Reading an antibody interface with bacterial S23 ribosomal protein

An arginine on a helix, with a lysine one turn away, marks the site that this antibody Fv addresses on bacterial S23 ribosomal protein. Every structure and outcome here is computed, and none is measured.

Target: MVLVKNWTDLNAWQKAHQLVIHIYKITKTYPKDELYALISQMRRASVSVAANITEGFHRETKKDRLHFYTMALTSLEEVKYYLILSKDLEYLDIKKAREIYSLTNEVGKLLRRWIQSQK

Starting binder: VH: QVQLVQSGAEVKKPGASVKVSCKASGYTFTDYDMHWVRQAPGQGLEWMGYIDPGDGDTKYAQNFQDRVTMTRDTSISTAYMELSRLRSDDTAVYYCARLIDFYTPATYFAYWGQGTTVTVSS VL: DIVMSQSPSSLSASVGDRVTITCKSSQSIKNSFNKKNYLAWYQQKPGKSPKLLIYWASILQSGVPDRFSGSGSGTDFTLTISSLQPEDFATYYCQQSNSGVTFGQGTKLEIK

Structure prediction before any mutation:
Amino acid sequence: MVLVKNWTDLNAWQKAHQLVIHIYKITKTYPKDELYALISQMRRASVSVAANITEGFHRETKKDRLHFYTMALTSLEEVKYYLILSKDLEYLDIKKAREIYSLTNEVGKLLRRWIQSQK
Amino acid sequence: QVQLVQSGAEVKKPGASVKVSCKASGYTFTDYDMHWVRQAPGQGLEWMGYIDPGDGDTKYAQNFQDRVTMTRDTSISTAYMELSRLRSDDTAVYYCARLIDFYTPATYFAYWGQGTTVTVSS
Amino acid sequence: DIVMSQSPSSLSASVGDRVTITCKSSQSIKNSFNKKNYLAWYQQKPGKSPKLLIYWASILQSGVPDRFSGSGSGTDFTLTISSLQPEDFATYYCQQSNSGVTFGQGTKLEIK
């Protein structure tokens, strides 16, 4: 078994961070009137995915770790919704939306596998 | 103890397809991606892709994208790799392989099947 | 794609010799987040599947003798066998997984 010493070693975290970078990049092209609306909400939700994985990793009890990992999963579902909305509002082309949505599914699978290994 | 047991050797003609099976035991089949790697005679190792046995999602190496299909049957813990439109340079030993873990981003193949020899000759 | 180049392509050695095999990547395989090198070493005997020896460039896989060691960072990596045993005559492959999965072409270690 490979030793995990820090949250930067987690596949789930590294993929979540990649998701954040993608969300920041695509939202640069959204209409400026969304700056304090959809753009702000998407960026906040995506950062929360990675940040909650980081917070959970350092918690000493299983209950505390699960709490933060669950918040990360919840934020991830929020990001999925915003990707659907972005596509339906035509701010994001369907090919890019599918690509990033697939990355959200990957983050979720990796995080759930990690949670299962910690039980 | 983790074991990966593959189907037997195959002889095929160019243009045909081959389907290799890999039966997993000793671990929870759906928790780990199953990878496929091939090795032509006297050559090195070439990664072909993987399948997530939990939901059937796949990722294929670019060279194989239009010819390979990876599937699984979770009821018998078995993964499959099908390669179509075979050419003589597809003659190789085909391996299934599993990673050491699923939670780090590095791909390290700790468990290998015994290999399946596929010979493509006219 | 990251190209992995091994050196030498083959070598002859005697039981008891110290052997060094090198592997060079076309670009760094050191991960920027955890600073680990995503390099593995495999041993393969004729007619057998590969066996994982080393991961993270320097960590010995369970059940691998301590005469095997790995070192290096970034683009330059070394597998060392400190005192060859008869069972060590095989082909050795390096493999990166920092970007996709690619293997070196192999180094065949033969008895002298």

Numbering runs sequentially along each chain, and binder residues are marked VH or VL. At the start, target R113 forms salt bridges with VH D33 and D52, and target K109 with VH D52, D55 and D57. CDR-H3 lies against target N11 and W114, while CDR-L1 meets target D9, W13, Q14 and H17. Each mutant is made from, and compared with, the best design so far, called the incumbent.

Does VH Y103R hurt binding to the target?

Prediction: Yes, binding suffers, and the starting design stays. This CDR-H3 tyrosine rests against target V4 and W114 and shares a backbone hydrogen bond with target N11. With arginine, no reliable complex emerges, perhaps because a flexible, charged side chain poorly replaces a ring among hydrophobic neighbours.

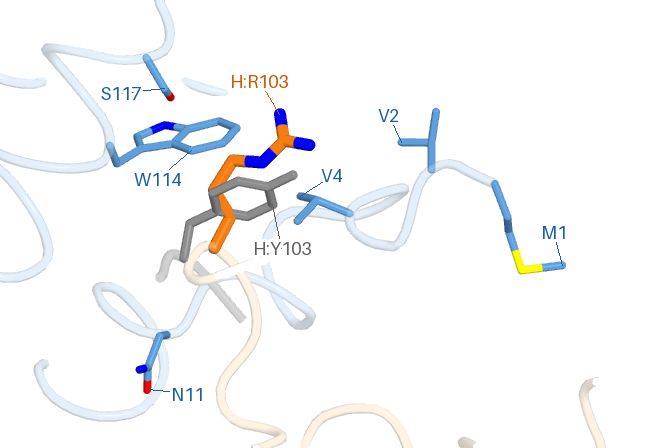
VH Y103R is shown with the old side chain gray, the new one orange, and target residues, including V4, N11 and W114, blue. Only one of the repeated predictions is pictured each time, with dashes for its possible hydrogen bonds; some don't hold up in repeat predictions, and the text doesn't count them.

After VH D101N, how well does this binder bind?

Prediction: Probably better than before, so this mutant becomes the incumbent. The CDR-H3 aspartate has no lasting target contact, and asparagine only grazes target V2. However, neighbouring VH F102 gains a backbone hydrogen bond to target N11, suggesting that removing the charge helps the loop settle.

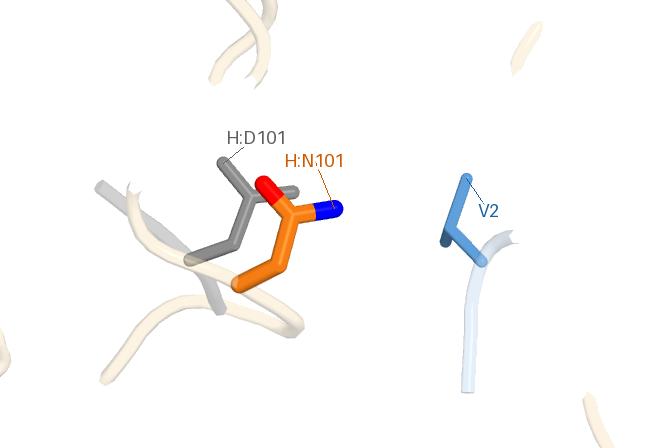
VH D101N is shown with target V2.

Would VH D55W make the binder better?

Prediction: Probably not; it looks unchanged, and the incumbent stays. Tryptophan gives up this CDR-H2 position's salt bridge to target K109 and finds no stable partner. VH D57 also loses its bridge to that lysine, but VH D33 gains one, which may compensate.

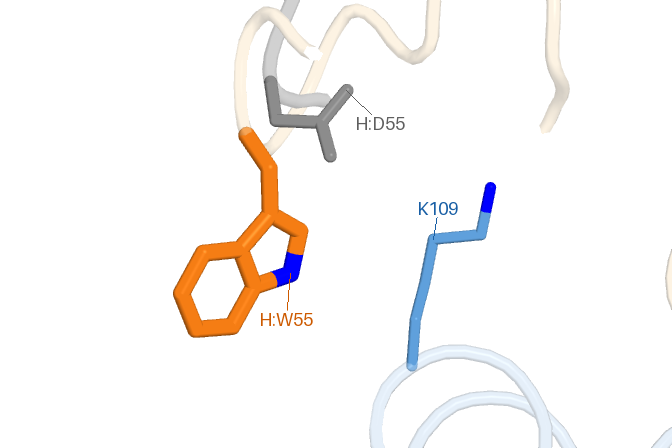
VH D55W is shown with target K109.

Is VH D57K+F102W affinity-enhancing, affinity-reducing or neutral?

Prediction: Strongly affinity-reducing, and it is dropped. In the incumbent, VH D57 pairs with target K109 and VH F102 lies against target R113 and S117. The mutant cannot be placed with confidence. Repulsion between lysines or crowding by the larger ring could be responsible, but the pair does not separate them.

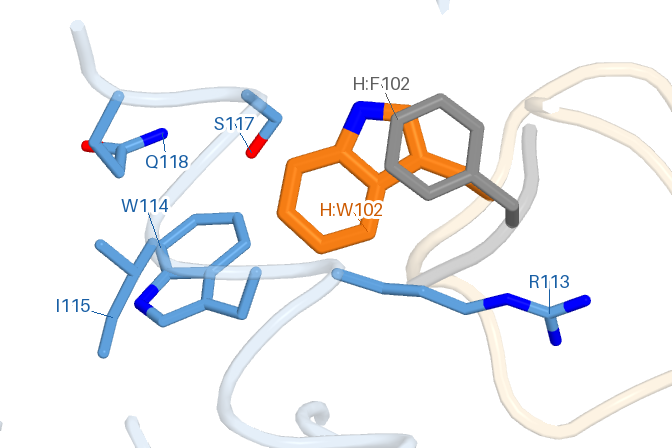
VH F102W is laid onto the earlier design's pose, with target residues including R113, W114 and S117.

Is VH D52N+P105H likely to gain or lose affinity?

Prediction: Likely neither, and the incumbent stays. VH N52 replaces salt bridges to target K109 and R113 with a hydrogen bond to the arginine. VH H105 preserves proline's packing against target N11 and Q14, adding hydrogen bonds to Q14 and the target D9 backbone. Elsewhere, VH F102 loses its bond to target N11, and VL F33 its contact with target Q14. Gains and losses may cancel.

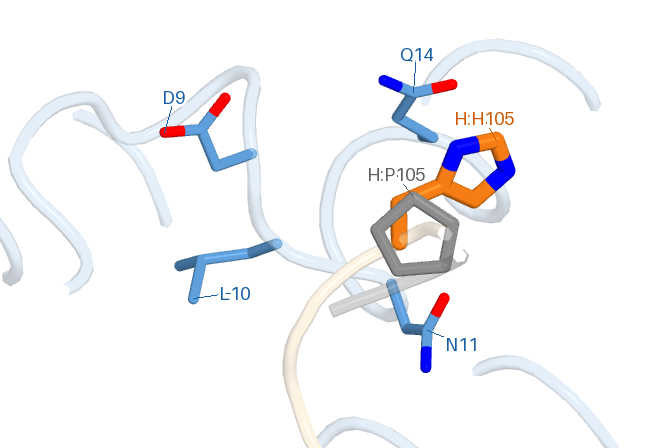
VH P105H is shown with target D9, L10, N11 and Q14.

Would VH D57Y be worth keeping for binding?

Prediction: No, binding declines sharply. The salt bridge to target K109 goes, and the model finds no convincing arrangement. The VH D55W mutant loses the same bridge without evident cost, so tyrosine's bulk may matter as well as the missing charge.

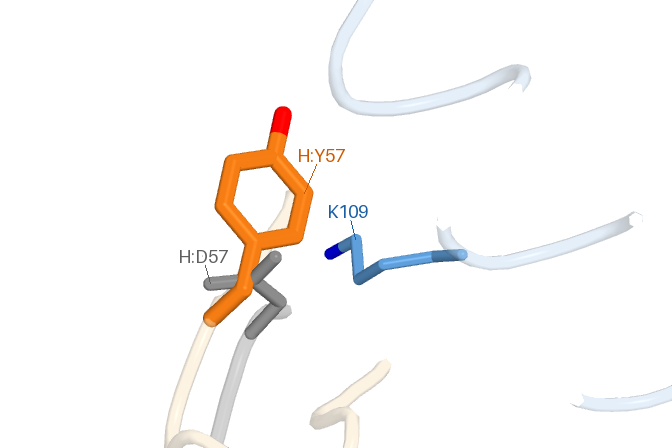
VH D57Y is shown with target K109.

Does VH D52N alone hurt binding?

Prediction: Yes, binding suffers, and the mutation is dropped. Asparagine has aspartate's shape but lacks the charge that pairs with target K109 and R113, and the binder's placement becomes uncertain. The neutral result for VH D52N+P105H therefore suggests that the histidine offsets a cost there.

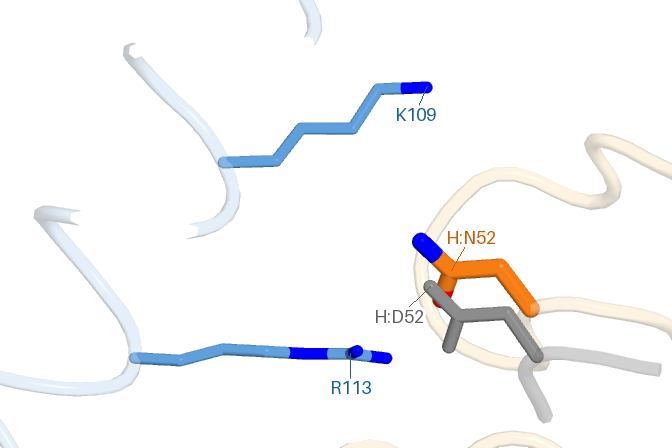
VH D52N is shown with target K109 and R113.

After VH D52I, how well does this binder bind?

Prediction: Probably far less well, so the incumbent stays. Isoleucine offers target K109 and R113 neither charge nor side-chain hydrogen bonds, and no dependable complex results. Since asparagine costs less, this position seems to prefer an acid first and a polar group second.

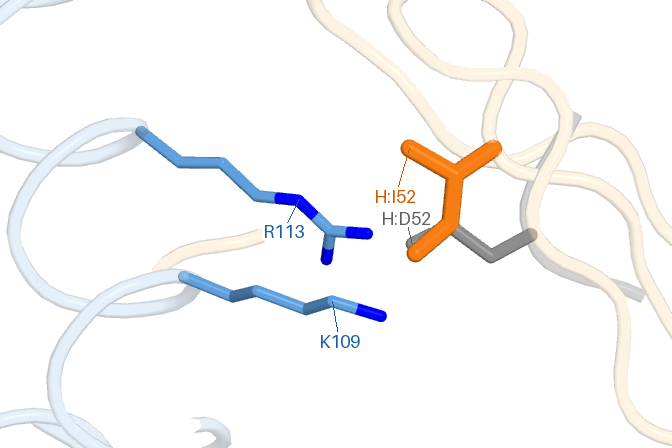
VH D52I is shown with target K109 and R113.

Would VL F33L make the binder better?

Prediction: Probably, yes, and it joins the incumbent. Leucine in CDR-L1 touches target W13, Q14 and H17 just as phenylalanine does, while VL W56 gains contact with target D9. The smaller hydrophobic side chain may fit more comfortably, though its own contacts do not explain the gain.

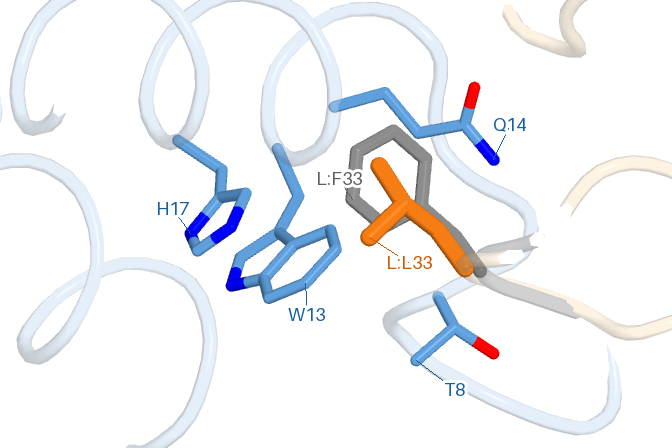
VL F33L is shown with target T8, W13, Q14 and H17.

Is VH F102P + VL K36R affinity-enhancing, affinity-reducing or neutral?

Prediction: Affinity-enhancing, and both mutations carry forward. VH P102 keeps the backbone bond to target N11 and contact with R113, but leaves target S117. VL R36 keeps the salt bridge to target D9 and adds packing there. VH Y103 trades contacts with target V2 and V4 for R113, and VL Y38 loses its hydrogen bond to target Q14. Proline may stiffen the loop and arginine may cover the acid better, but neither can be credited alone.

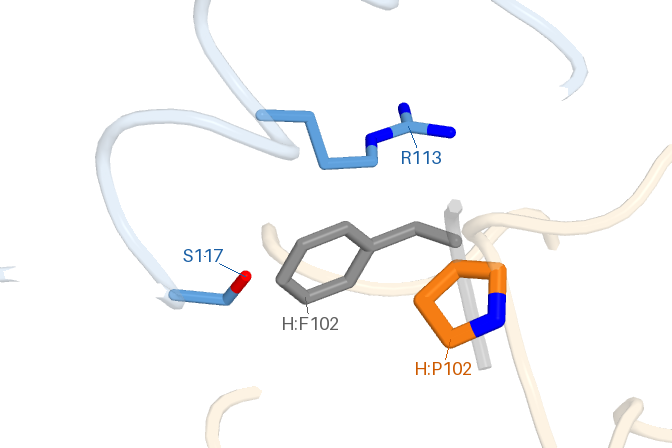
VH F102P is shown with target R113 and S117.

Is VH D55I + VL N34T likely to gain or lose affinity?

Prediction: Likely to lose a great deal, so neither is kept. Isoleucine abandons the salt bridge to target K109. VL N34 lies against target T8 and hydrogen-bonds to D9, whereas threonine merely brushes target T8 and Q14. Nearby contacts also rearrange. Because VH position 55 tolerates tryptophan in an earlier design, suspicion leans toward VL N34T, but no mutant isolates it.

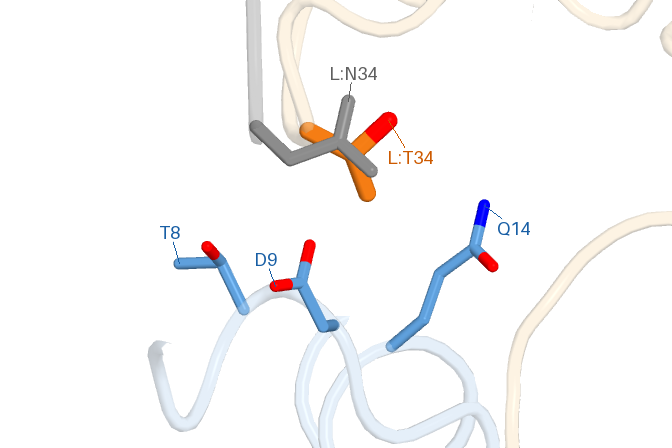
VL N34T is shown with target T8, D9 and Q14.

Would VH D31M+I100L be worth keeping for binding?

Prediction: Yes, binding improves, and this becomes the incumbent. In CDR-H1, aspartate scarcely reaches target R113, while the longer methionine lies against both R113 and Q116. Neither residue at VH position 100 makes steady target contact, and VH P102 loses its contact with target R113. Methionine's packing is a plausible cause, though leucine could help indirectly.

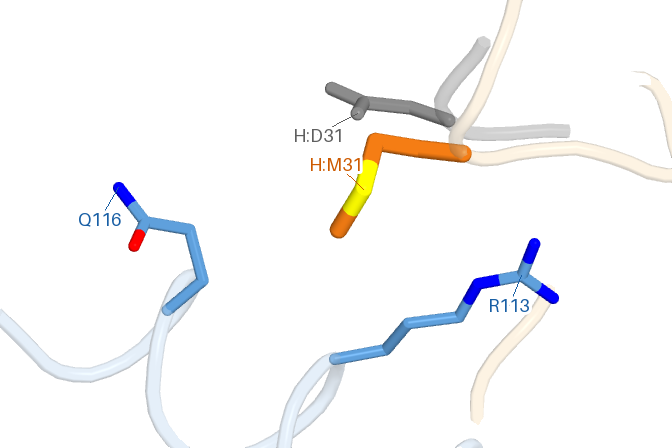
VH D31M is shown with target R113 and Q116.

Does VH P105R hurt binding?

Prediction: Yes, binding suffers, and proline stays. Proline sits against target D9, N11 and Q14, whereas arginine retains only Q14. Histidine preserves proline's packing in its earlier pairing, so a compact ring may suit this spot better than a long, flexible chain.

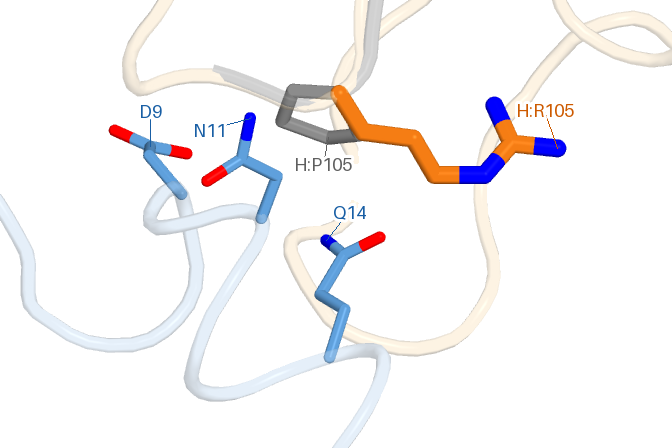
VH P105R is shown with target D9, N11 and Q14.

After VH N101D+P105R, how well does this binder bind?

Prediction: Probably less well, and the incumbent stays. VH N101 now hydrogen-bonds to the backbone of target L3, a residue that aspartate only leans against. VH R105 touches target N11 and hydrogen-bonds to Q14 but gives up target D9. VH P102 and T104 lose their backbone bonds to target N11, which extra packing around target L3 apparently cannot repay. Since VH P105R fares worse alone too, aspartate's share is unclear.

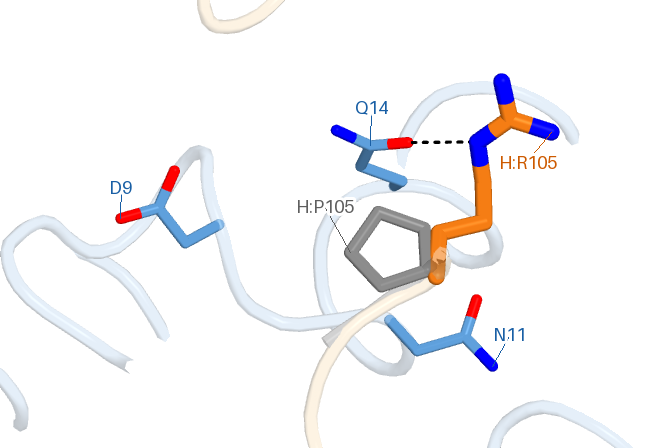
VH P105R from this paired mutant is shown with target D9, N11 and Q14.

Would VH P102H + VL N34Y make the binder better?

Prediction: Probably not; it looks far worse and is dropped. Histidine keeps the backbone bond to target N11 and adds contact with R113. Tyrosine leaves target T8 and D9 for W13 and Q14, and VL L33 loses its contact with target W13. VH N101 also loses its bond to target L3, and VH Y103 its contact with target R113. The new tyrosine may crowd its neighbour, but either mutation could contribute.

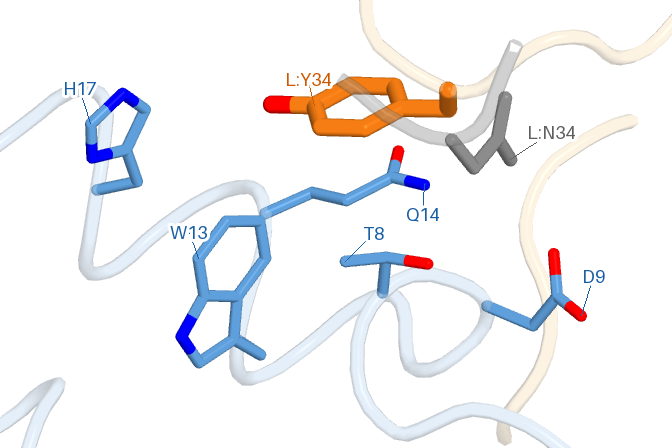
VL N34Y is shown with target T8, D9, W13, Q14 and H17.

The best design overall carries VH D31M+I100L+D101N+F102P and VL F33L+K36R. It is predicted to be far better than the start, with a confidently modelled interface.

Final binder: VH: QVQLVQSGAEVKKPGASVKVSCKASGYTFTMYDMHWVRQAPGQGLEWMGYIDPGDGDTKYAQNFQDRVTMTRDTSISTAYMELSRLRSDDTAVYYCARLLNPYTPATYFAYWGQGTTVTVSS VL: DIVMSQSPSSLSASVGDRVTITCKSSQSIKNSLNKRNYLAWYQQKPGKSPKLLIYWASILQSGVPDRFSGSGSGTDFTLTISSLQPEDFATYYCQQSNSGVTFGQGTKLEIK

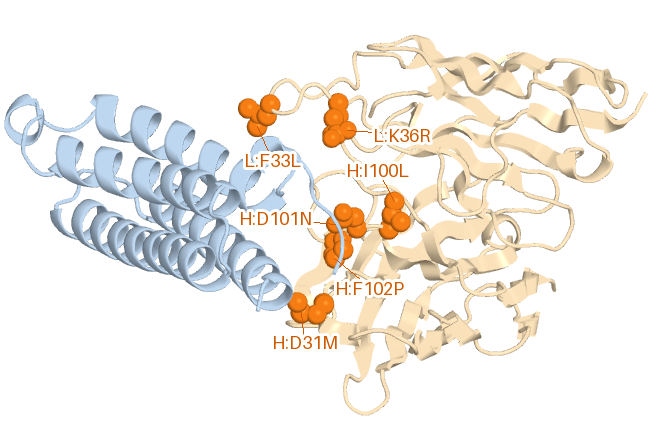
The whole final complex is shown with the target pale blue, the binder pale orange, and side chains that differ from the start as orange spheres.

Against target K109 and R113, the predictions favor an acidic CDR-H2, especially aspartate at VH 52. They also favor keeping VH D57, although it has no steady final contact, while VH 55 looks more tolerant. Methionine at VH 31, tested only alongside VH L100, adds packing against target R113 and Q116.

In CDR-H3, they favor backbone hydrogen bonds to target N11, neutral asparagine at VH 101, tyrosine at VH 103 against target W114, and a compact ring at VH 105. Proline at VH 102 is favored together with arginine at VL 36, which pairs with target D9. Elsewhere in CDR-L1, they favor leucine at VL 33 against target W13 and H17 and, on evidence from paired mutations only, asparagine at VL 34 bonding to target D9. They argue against removing the charge at VH 52, putting bulky residues at VH 57, or placing arginine at VH 103 or 105.